# Variants of a minibinder against Cmr5

The target is the CRISPR type III-B/RAMP module-associated protein Cmr5 from Campylobacterales.

Target sequence: MSKARIEKYIPEAIKVLNASFSDGIIPKAYNGYISSFGASIVQSGLKPTLALFENKNAQTKEDKSYLSKLILKILPNTQGESLLYYVLENQAKEELLKEEIIDIAIALKLSIRTFKLKD

Starting binder: SKERIKFKIYIYKLMIEVVLYKLAYFKKKVAKGENVPYYEKKIAKGEKVLSKLLKQLEYLQDLYNQ

This is the structural model for those sequences.
Amino acid sequence: MSKARIEKYIPEAIKVLNASFSDGIIPKAYNGYISSFGASIVQSGLKPTLALFENKNAQTKEDKSYLSKLILKILPNTQGESLLYYVLENQAKEELLKEEIIDIAIALKLSIRTFKLKD
Amino acid sequence: SKERIKFKIYIYKLMIEVVLYKLAYFKKKVAKGENVPYYEKKIAKGEKVLSKLLKQLEYLQDLYNQ
């Protein structure tokens, strides 16, 4: 795990979190979602993890698909509403995207602690 | 194991649903005349992605039935 790689995403992660949660308060569930997202990528792979998180029929306290939308906003030079669709469109570089997405998830985990959390 | 194959089948079906939804969205944008070259490019790429996902789903279904 490269400290420098992860730290380069922290400024953009904070910027995206500020824009997405303009009152500065983030649902506490996202702490757990970020951790389980990273673990799932390691255990099950990138595409299965994104398919599970973007499943619209999931019954969770907060919308897990919003985490993947935040990651997509942090990824450089990307547009769209689905990280899964972006990965499926760019499968030739899937391994590079996997590493980058993991780094962004870690940066989000570190950045979220600068915000107030709610139940 | 057949349980792992069954789970992969479920995941590929979810991925196909996402691609179909995005294709429908892009086709609506083209029909309205919004950013047509951009969305036509997205439609073409999405149709290639869909074809690959369907082929993989068929392979997994065949493997499950062996």
């Amino acid at each position: 795990m490269s400290k420098a790689r992860i730290e380069k995403y922290i400024p953009e992660a904070i910027k995206v979190l500020n824009a997405s949660f303009s009152d500065g308060i983030i649902p506490k569930a996202y702490n757990g979602y970020i951790s389980s997202f990273g673990a799932s990528i390691v255990q099950s792979g990138l595409k299965p993890t994104l398919a599970l998180f973007e499943n619209k029929n999931a019954q969770t306290k907060e919308d897990k698909s919003y985490l993947s939308k935040l990651i997509l906003k942090i990824l450089p030079n990307t547009q769209g509403e689905s990280l899964l669709y972006y990965v499926l469109e760019n499968q030739a570089k899937e391994e590079l995207l996997k590493e980058e997405i993991i780094d962004i998830a870690i940066a989000l985990k570190l950045s979220i602690r600068t915000f107030k959390l709610k139940d | 194991s057949k349980e792992r194959i069954k789970f992969k089948i479920y995941i590929y079906k979810l991925m196909i649903e996402v691609v179909l939804y995005k294709l429908a969205y892009f086709k609506k944008k083209v029909a309205k005349g919004e950013n047509v070259p951009y969305y036509e490019k997205k439609i073409a790429k999405g149709e290639k992605v869909l074809s690959k996902l369907l082929k993989q789903l068929e392979y997994l279904q065949d493997l499950y039935n062996q």

All structures and effects on binding here are computed predictions, plausible but not measured.

1. If the binder takes on Y21D/L53V, its engagement with the target will likely be impaired. In the starting binder, our first working design, Tyr21 on helix 1 grazes target Lys56, and Leu53 on helix 2 rests against target Leu88. Both side chains shrink, but the variant has no reliable pose to show which edit matters.

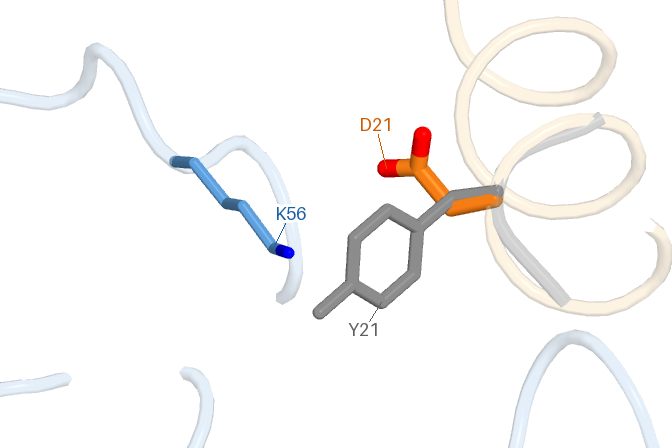
Y21D overlaid on the earlier pose near target Lys56, with the old side chain gray, the new one orange and the target blue. Each close-up shows one of several predicted models, with close polar atoms joined by dashes; only those that persist from model to model count as bonds in the text.

2. The predicted effect of V19F/K22Y/L53R, judged against the working design, is a large reduction in binding. Binder Val19 and Lys22 both lie against target Tyr85 beforehand, and the variant cannot be placed with confidence. Two new rings may crowd that tyrosine, and arginine may be a poor partner for the target's nonpolar Leu88.

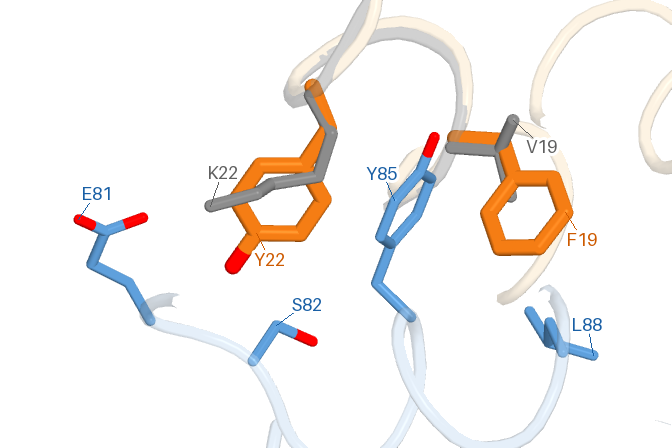
K22Y and V19F overlaid on the earlier pose, with target Glu81, Ser82, Tyr85 and Leu88.

3. Versus the working design, M15F/G46Y is predicted to bind about equally well. Binder Met15 nestles against target Lys47, Leu84 and Leu88, while binder Gly46 skims target Tyr85. The variant adopts a different pose in which neither new ring makes a lasting contact, so the tie does not show that the original interface accepts them. Neither edit is kept.

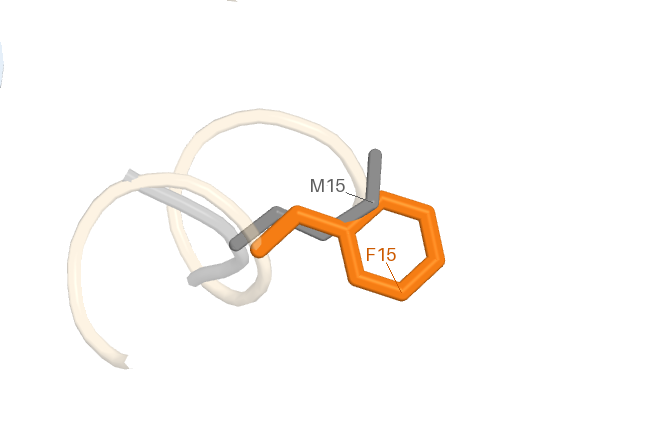
M15F, with the old binder overlaid on the new pose and no target residue close enough to draw.

4. With F7I/V49M, engagement will likely be severely impaired. Binder Phe7 brushes target Leu52, and binder Val49 sits against target Leu88. Both replacements are hydrophobic, yet no dependable pose emerges, which suggests that shape matters at one or both positions.

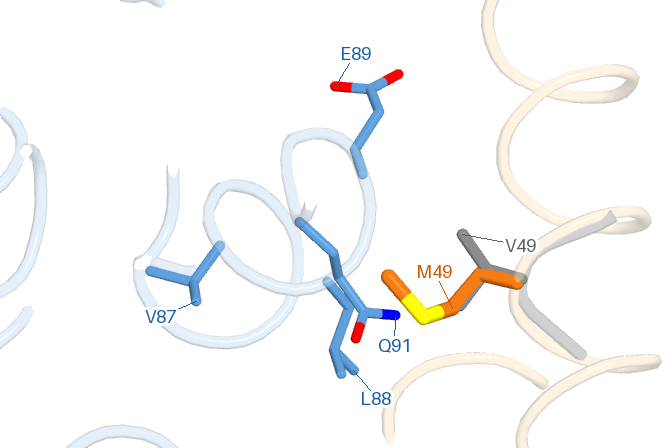
V49M overlaid on the earlier pose, with target Val87, Leu88, Glu89 and Gln91.

5. The computed effect of K22I/G46F on binding is a reduction. Binder Lys22 and Gly46 approach target Tyr85 from different helices, the glycine only lightly. A branched chain and a large ring may leave that tyrosine too little room, though the variant's placement is too uncertain to tell.

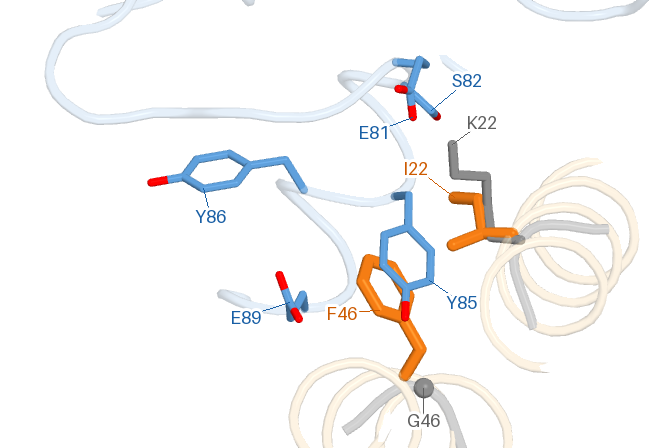
K22I and G46F overlaid on the earlier pose, with target Glu81, Ser82, Tyr85, Tyr86 and Glu89.

6. Versus the working design, K22H is predicted to bind far better. Binder His22 lies against target Tyr85 just as the lysine did, so the contacts alone do not explain the gain. A compact, flat imidazole may fit the tyrosine ring better than a flexible, charged chain does. K22H joins the working design.

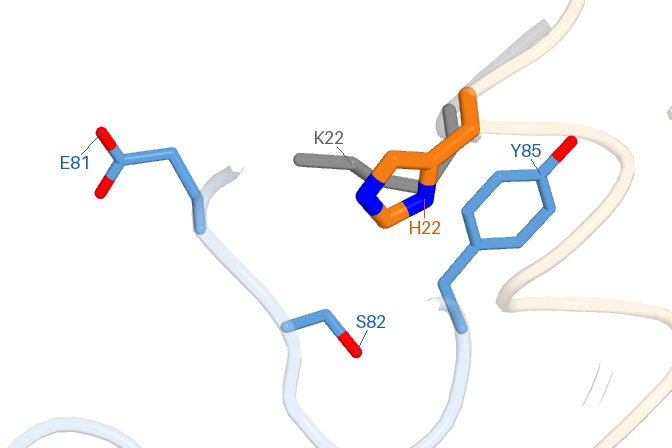
K22H with target Glu81, Ser82 and Tyr85.

7. If the binder takes on H22M/K42R/L53M, engagement will likely be greatly impaired. Binder Met22 reaches target Glu81 and Ser82 as well as Tyr85. On helix 2, binder Arg42 keeps the salt bridge to target Glu89 and adds a backbone hydrogen bond with Tyr85, while binder Met53 presses closer to target Leu88. More contacts evidently need not mean a better design. Losing the histidine is a plausible cause, but it is not isolated here.

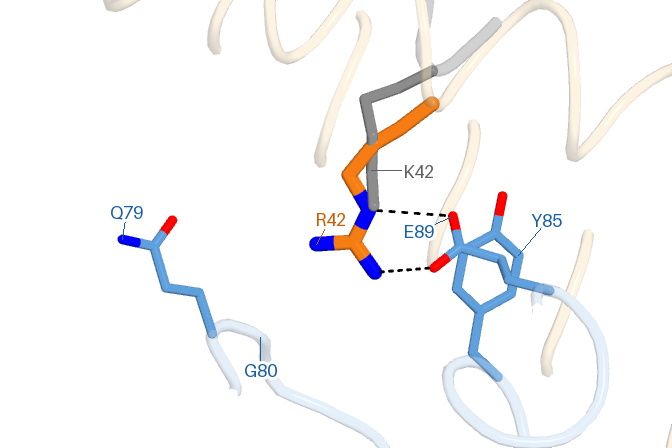
K42R with target Gln79, Gly80, Tyr85 and Glu89.

8. The predicted effect of K41R on binding is roughly neutral. The edit preserves a positive charge on binder helix 2, and neither side chain holds a contact with the target. The working design keeps Lys41.

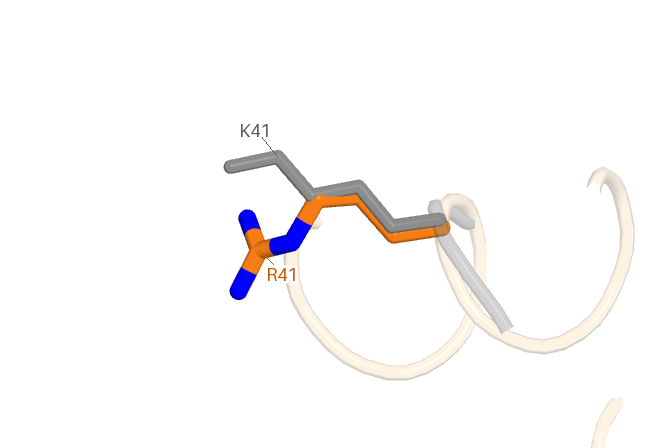
K41R, with no target residue close enough to draw.

9. Versus the working design, Y21E/K41R is expected to bind better. Binder Tyr21 has no stable partner at this stage, whereas Glu21 forms a salt bridge with Lys56 in a target loop. Binder Arg41 still makes no steady contact and is neutral alone, so the new charge pair is the likely source of the gain. Both edits are carried forward.

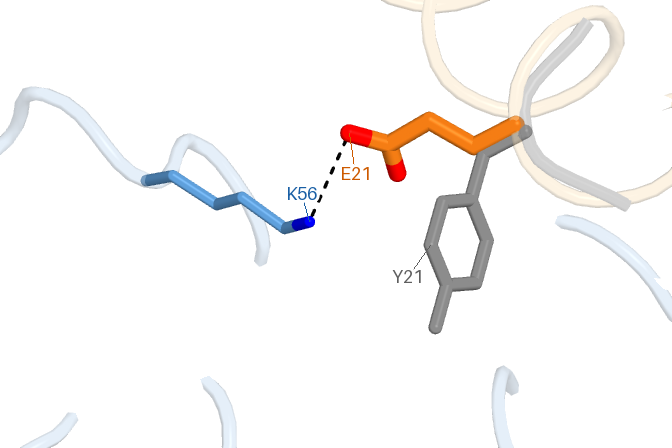
Y21E with target Lys56.

10. With Y10T/V19Y, engagement will likely be strongly impaired. Shortening binder Tyr10 to threonine removes its hydrogen bond to target Asn55. Binder Tyr19 touches target Leu88 in addition to Tyr85, but binder Val49 and Leu53 both lose their hold on that leucine. The larger ring may be wedging helix 2 away.

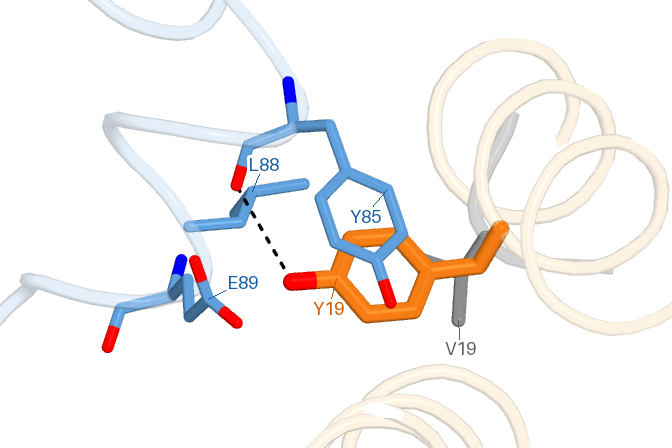
V19Y with target Tyr85, Leu88 and Glu89.

11. The modelled effect of V19Y alone is a large reduction in binding. Where binder Val19 fitted against target Tyr85, tyrosine yields no trustworthy pose. This edit is therefore damaging even with binder Tyr10 intact, and the separate cost of Y10T remains unknown.

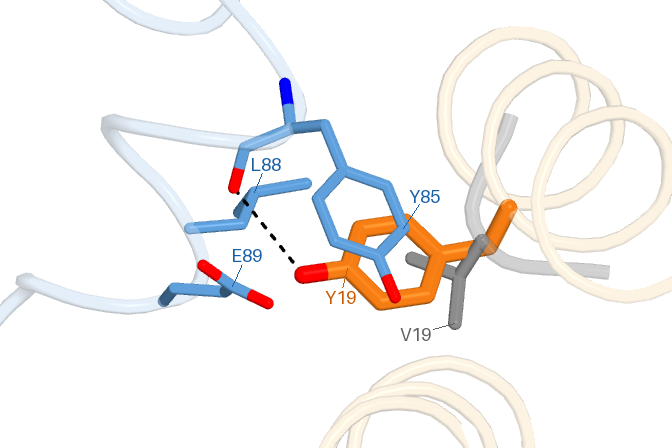
V19Y as a single edit, with target Tyr85, Leu88 and Glu89.

12. Versus the working design, V19R is predicted to bind far worse. Again the valine beside target Tyr85 is replaced, and again the binder's placement is uncertain. Phenylalanine, tyrosine and arginine at binder position 19 all appear in much poorer variants, and their shared bulk suggests a space suited to a small side chain.

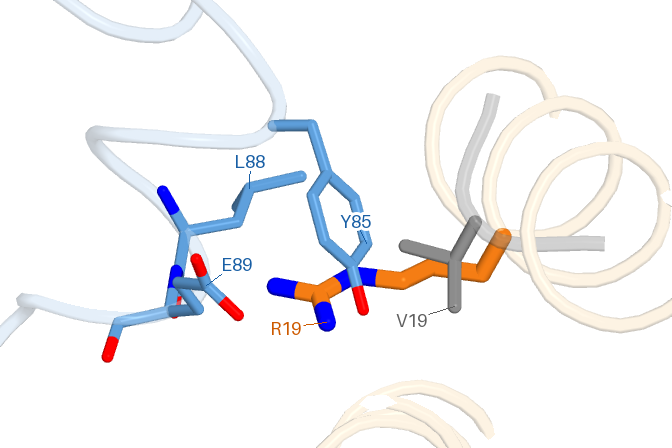
V19R overlaid on the earlier pose, with target Tyr85, Leu88 and Glu89.

13. If the binder takes on K8Y/V18T/K45N, engagement will likely be enhanced. Binder Tyr8 lightly meets target Ser44 and Pro48, where lysine had no steady partner, and binder Thr18 keeps the similarly sized valine's contact with target Leu84. Binder Asn45 lies against target Glu89 and hydrogen-bonds to it, whereas the lysine bonded to its backbone. Elsewhere, binder Leu14, His22 and Tyr25 gain contacts with target Leu52, Ser82 and Glu81, respectively, suggesting that helix 1 seats more closely. No single edit can be credited, and all three enter the working design.

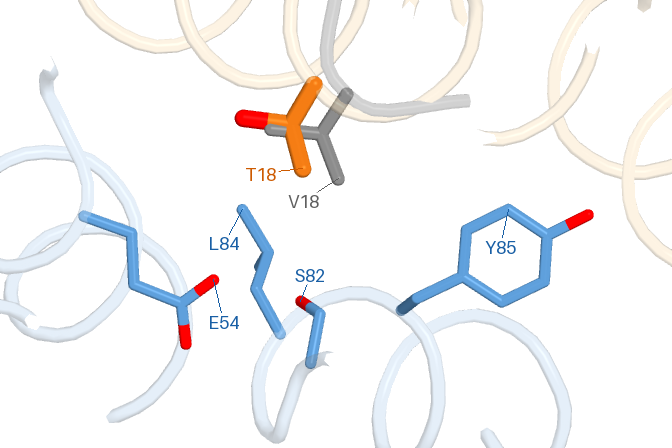
V18T with target Glu54, Ser82, Leu84 and Tyr85.

14. The predicted effect of H22D/Y39H on binding is a reduction. Binder His22 rests on target Ser82 and Tyr85; aspartate hydrogen-bonds to the serine and still meets the tyrosine. However, it lacks a ring and brings negative charge near target Glu81, which may outweigh the new bond. Binder position 39 also loses its faint contact with that glutamate, so either edit could contribute.

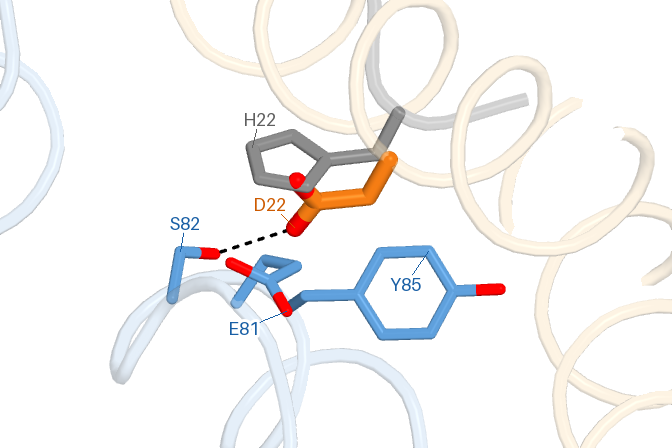
H22D with target Glu81, Ser82 and Tyr85.

15. Versus the working design, L14F is computed to bind worse. Binder Leu14 fits against target Ala51, Leu52 and Asn55, and phenylalanine trades target Leu52 for Glu54 and Leu84. Binder Phe7 picks up target Leu52, while binder Tyr25 leaves target Glu81. The larger ring appears to shift how helix 1 sits.

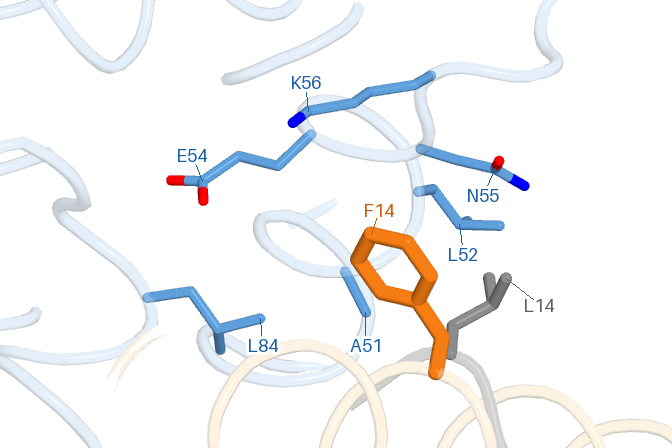
L14F with target Ala51, Leu52, Glu54, Asn55, Lys56 and Leu84.

16. With L14K/E21D/N45K, engagement will likely be impaired. Binder Lys14 only skims target Ala51, Asn55 and Asn57. Binder Asp21 forms a salt bridge with target Lys56, which the glutamate by now only grazes, and binder Lys45 again bonds to the backbone of target Glu89. Binder His22, Tyr25 and Tyr38 lose their respective contacts with target Ser82, Glu81 and Gln79. The salt bridge seems unable to repay the lost packing.

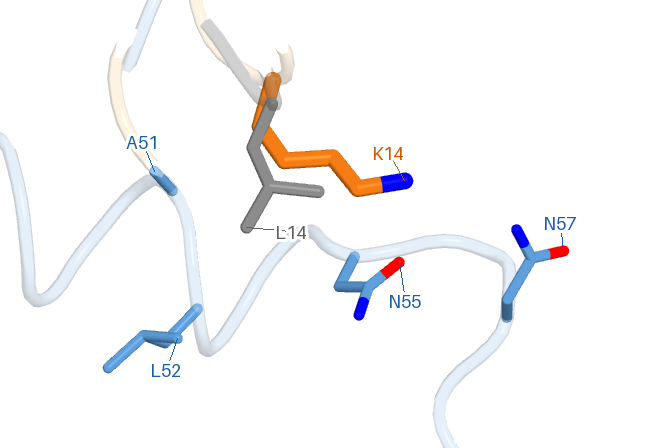
L14K with target Ala51, Leu52, Asn55 and Asn57.

17. The expected effect of L14P/H22A on binding is a large reduction. Binder Pro14 retains only target Asn55, and binder Ala22 only target Tyr85. Despite some new packing elsewhere, contacts with target Gln79 and Glu81 disappear, as does the backbone hydrogen bond between binder Lys42 and target Tyr85. Both edits trim interface side chains, and proline, lacking a backbone NH, may also distort helix 1.

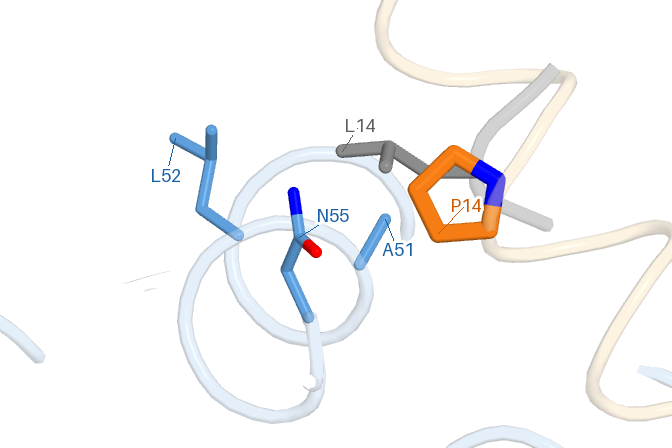
L14P with target Ala51, Leu52 and Asn55.

18. Versus the working design, H22R/K42L is predicted to bind far worse. Binder Arg22 keeps target Tyr85 but loses Ser82. Binder Leu42 preserves the backbone hydrogen bond with target Tyr85 but gives up the lysine's packing and its salt bridge to target Glu89. Binder Tyr25 leaves target Glu81, and binder Tyr38 swaps packing for a hydrogen bond with target Gln79. The missing charge pair and the missing histidine may both matter.

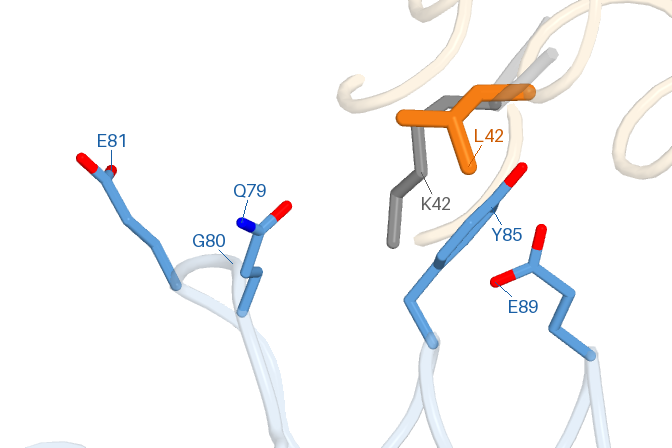
K42L with target Gln79, Gly80, Glu81, Tyr85 and Glu89.

The best design overall is variant 13, which carries K8Y/V18T/Y21E/K22H/K41R/K45N relative to the start. It is predicted to bind far better than the starting binder, with a confidently modelled interface.

Final binder: SKERIKFYIYIYKLMIETVLEHLAYFKKKVAKGENVPYYERKIANGEKVLSKLLKQLEYLQDLYNQ

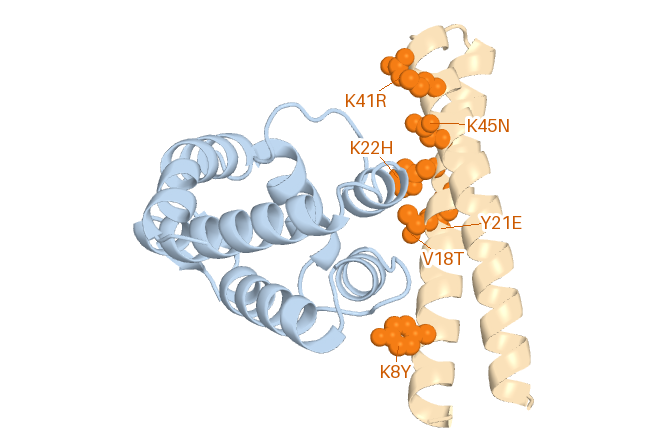
The whole final complex, with the target pale blue, the binder pale orange and side chains that differ from the start as orange spheres.

The predictions favor a binder that fits closely around target Tyr85. The clearest preferences are histidine at binder position 22 and a small hydrophobic residue, valine, at 19, with binder Phe26, Lys42 and the backbone of Gly46 also meeting that tyrosine. Leucine is preferred at binder position 14, where it joins Phe7 and Ile11 in covering target Pro48, Ala51 and Leu52. Binder Met15, Thr18, Val49 and Leu53 cover target Leu84 and Leu88, though none is tested alone.

Around this core, the favored designs offer polar partners: binder Tyr10 for target Asn55, and binder Lys42 and Asn45 for target Glu89. Glutamate at binder position 21 appears helpful near target Lys56, although its salt bridge does not persist in the final model. The predictions argue against bulky side chains at binder position 19 and phenylalanine at 14. Less directly, through combined edits, they also discourage lysine or proline at 14, replacing His22, and removing the positive charge at 42.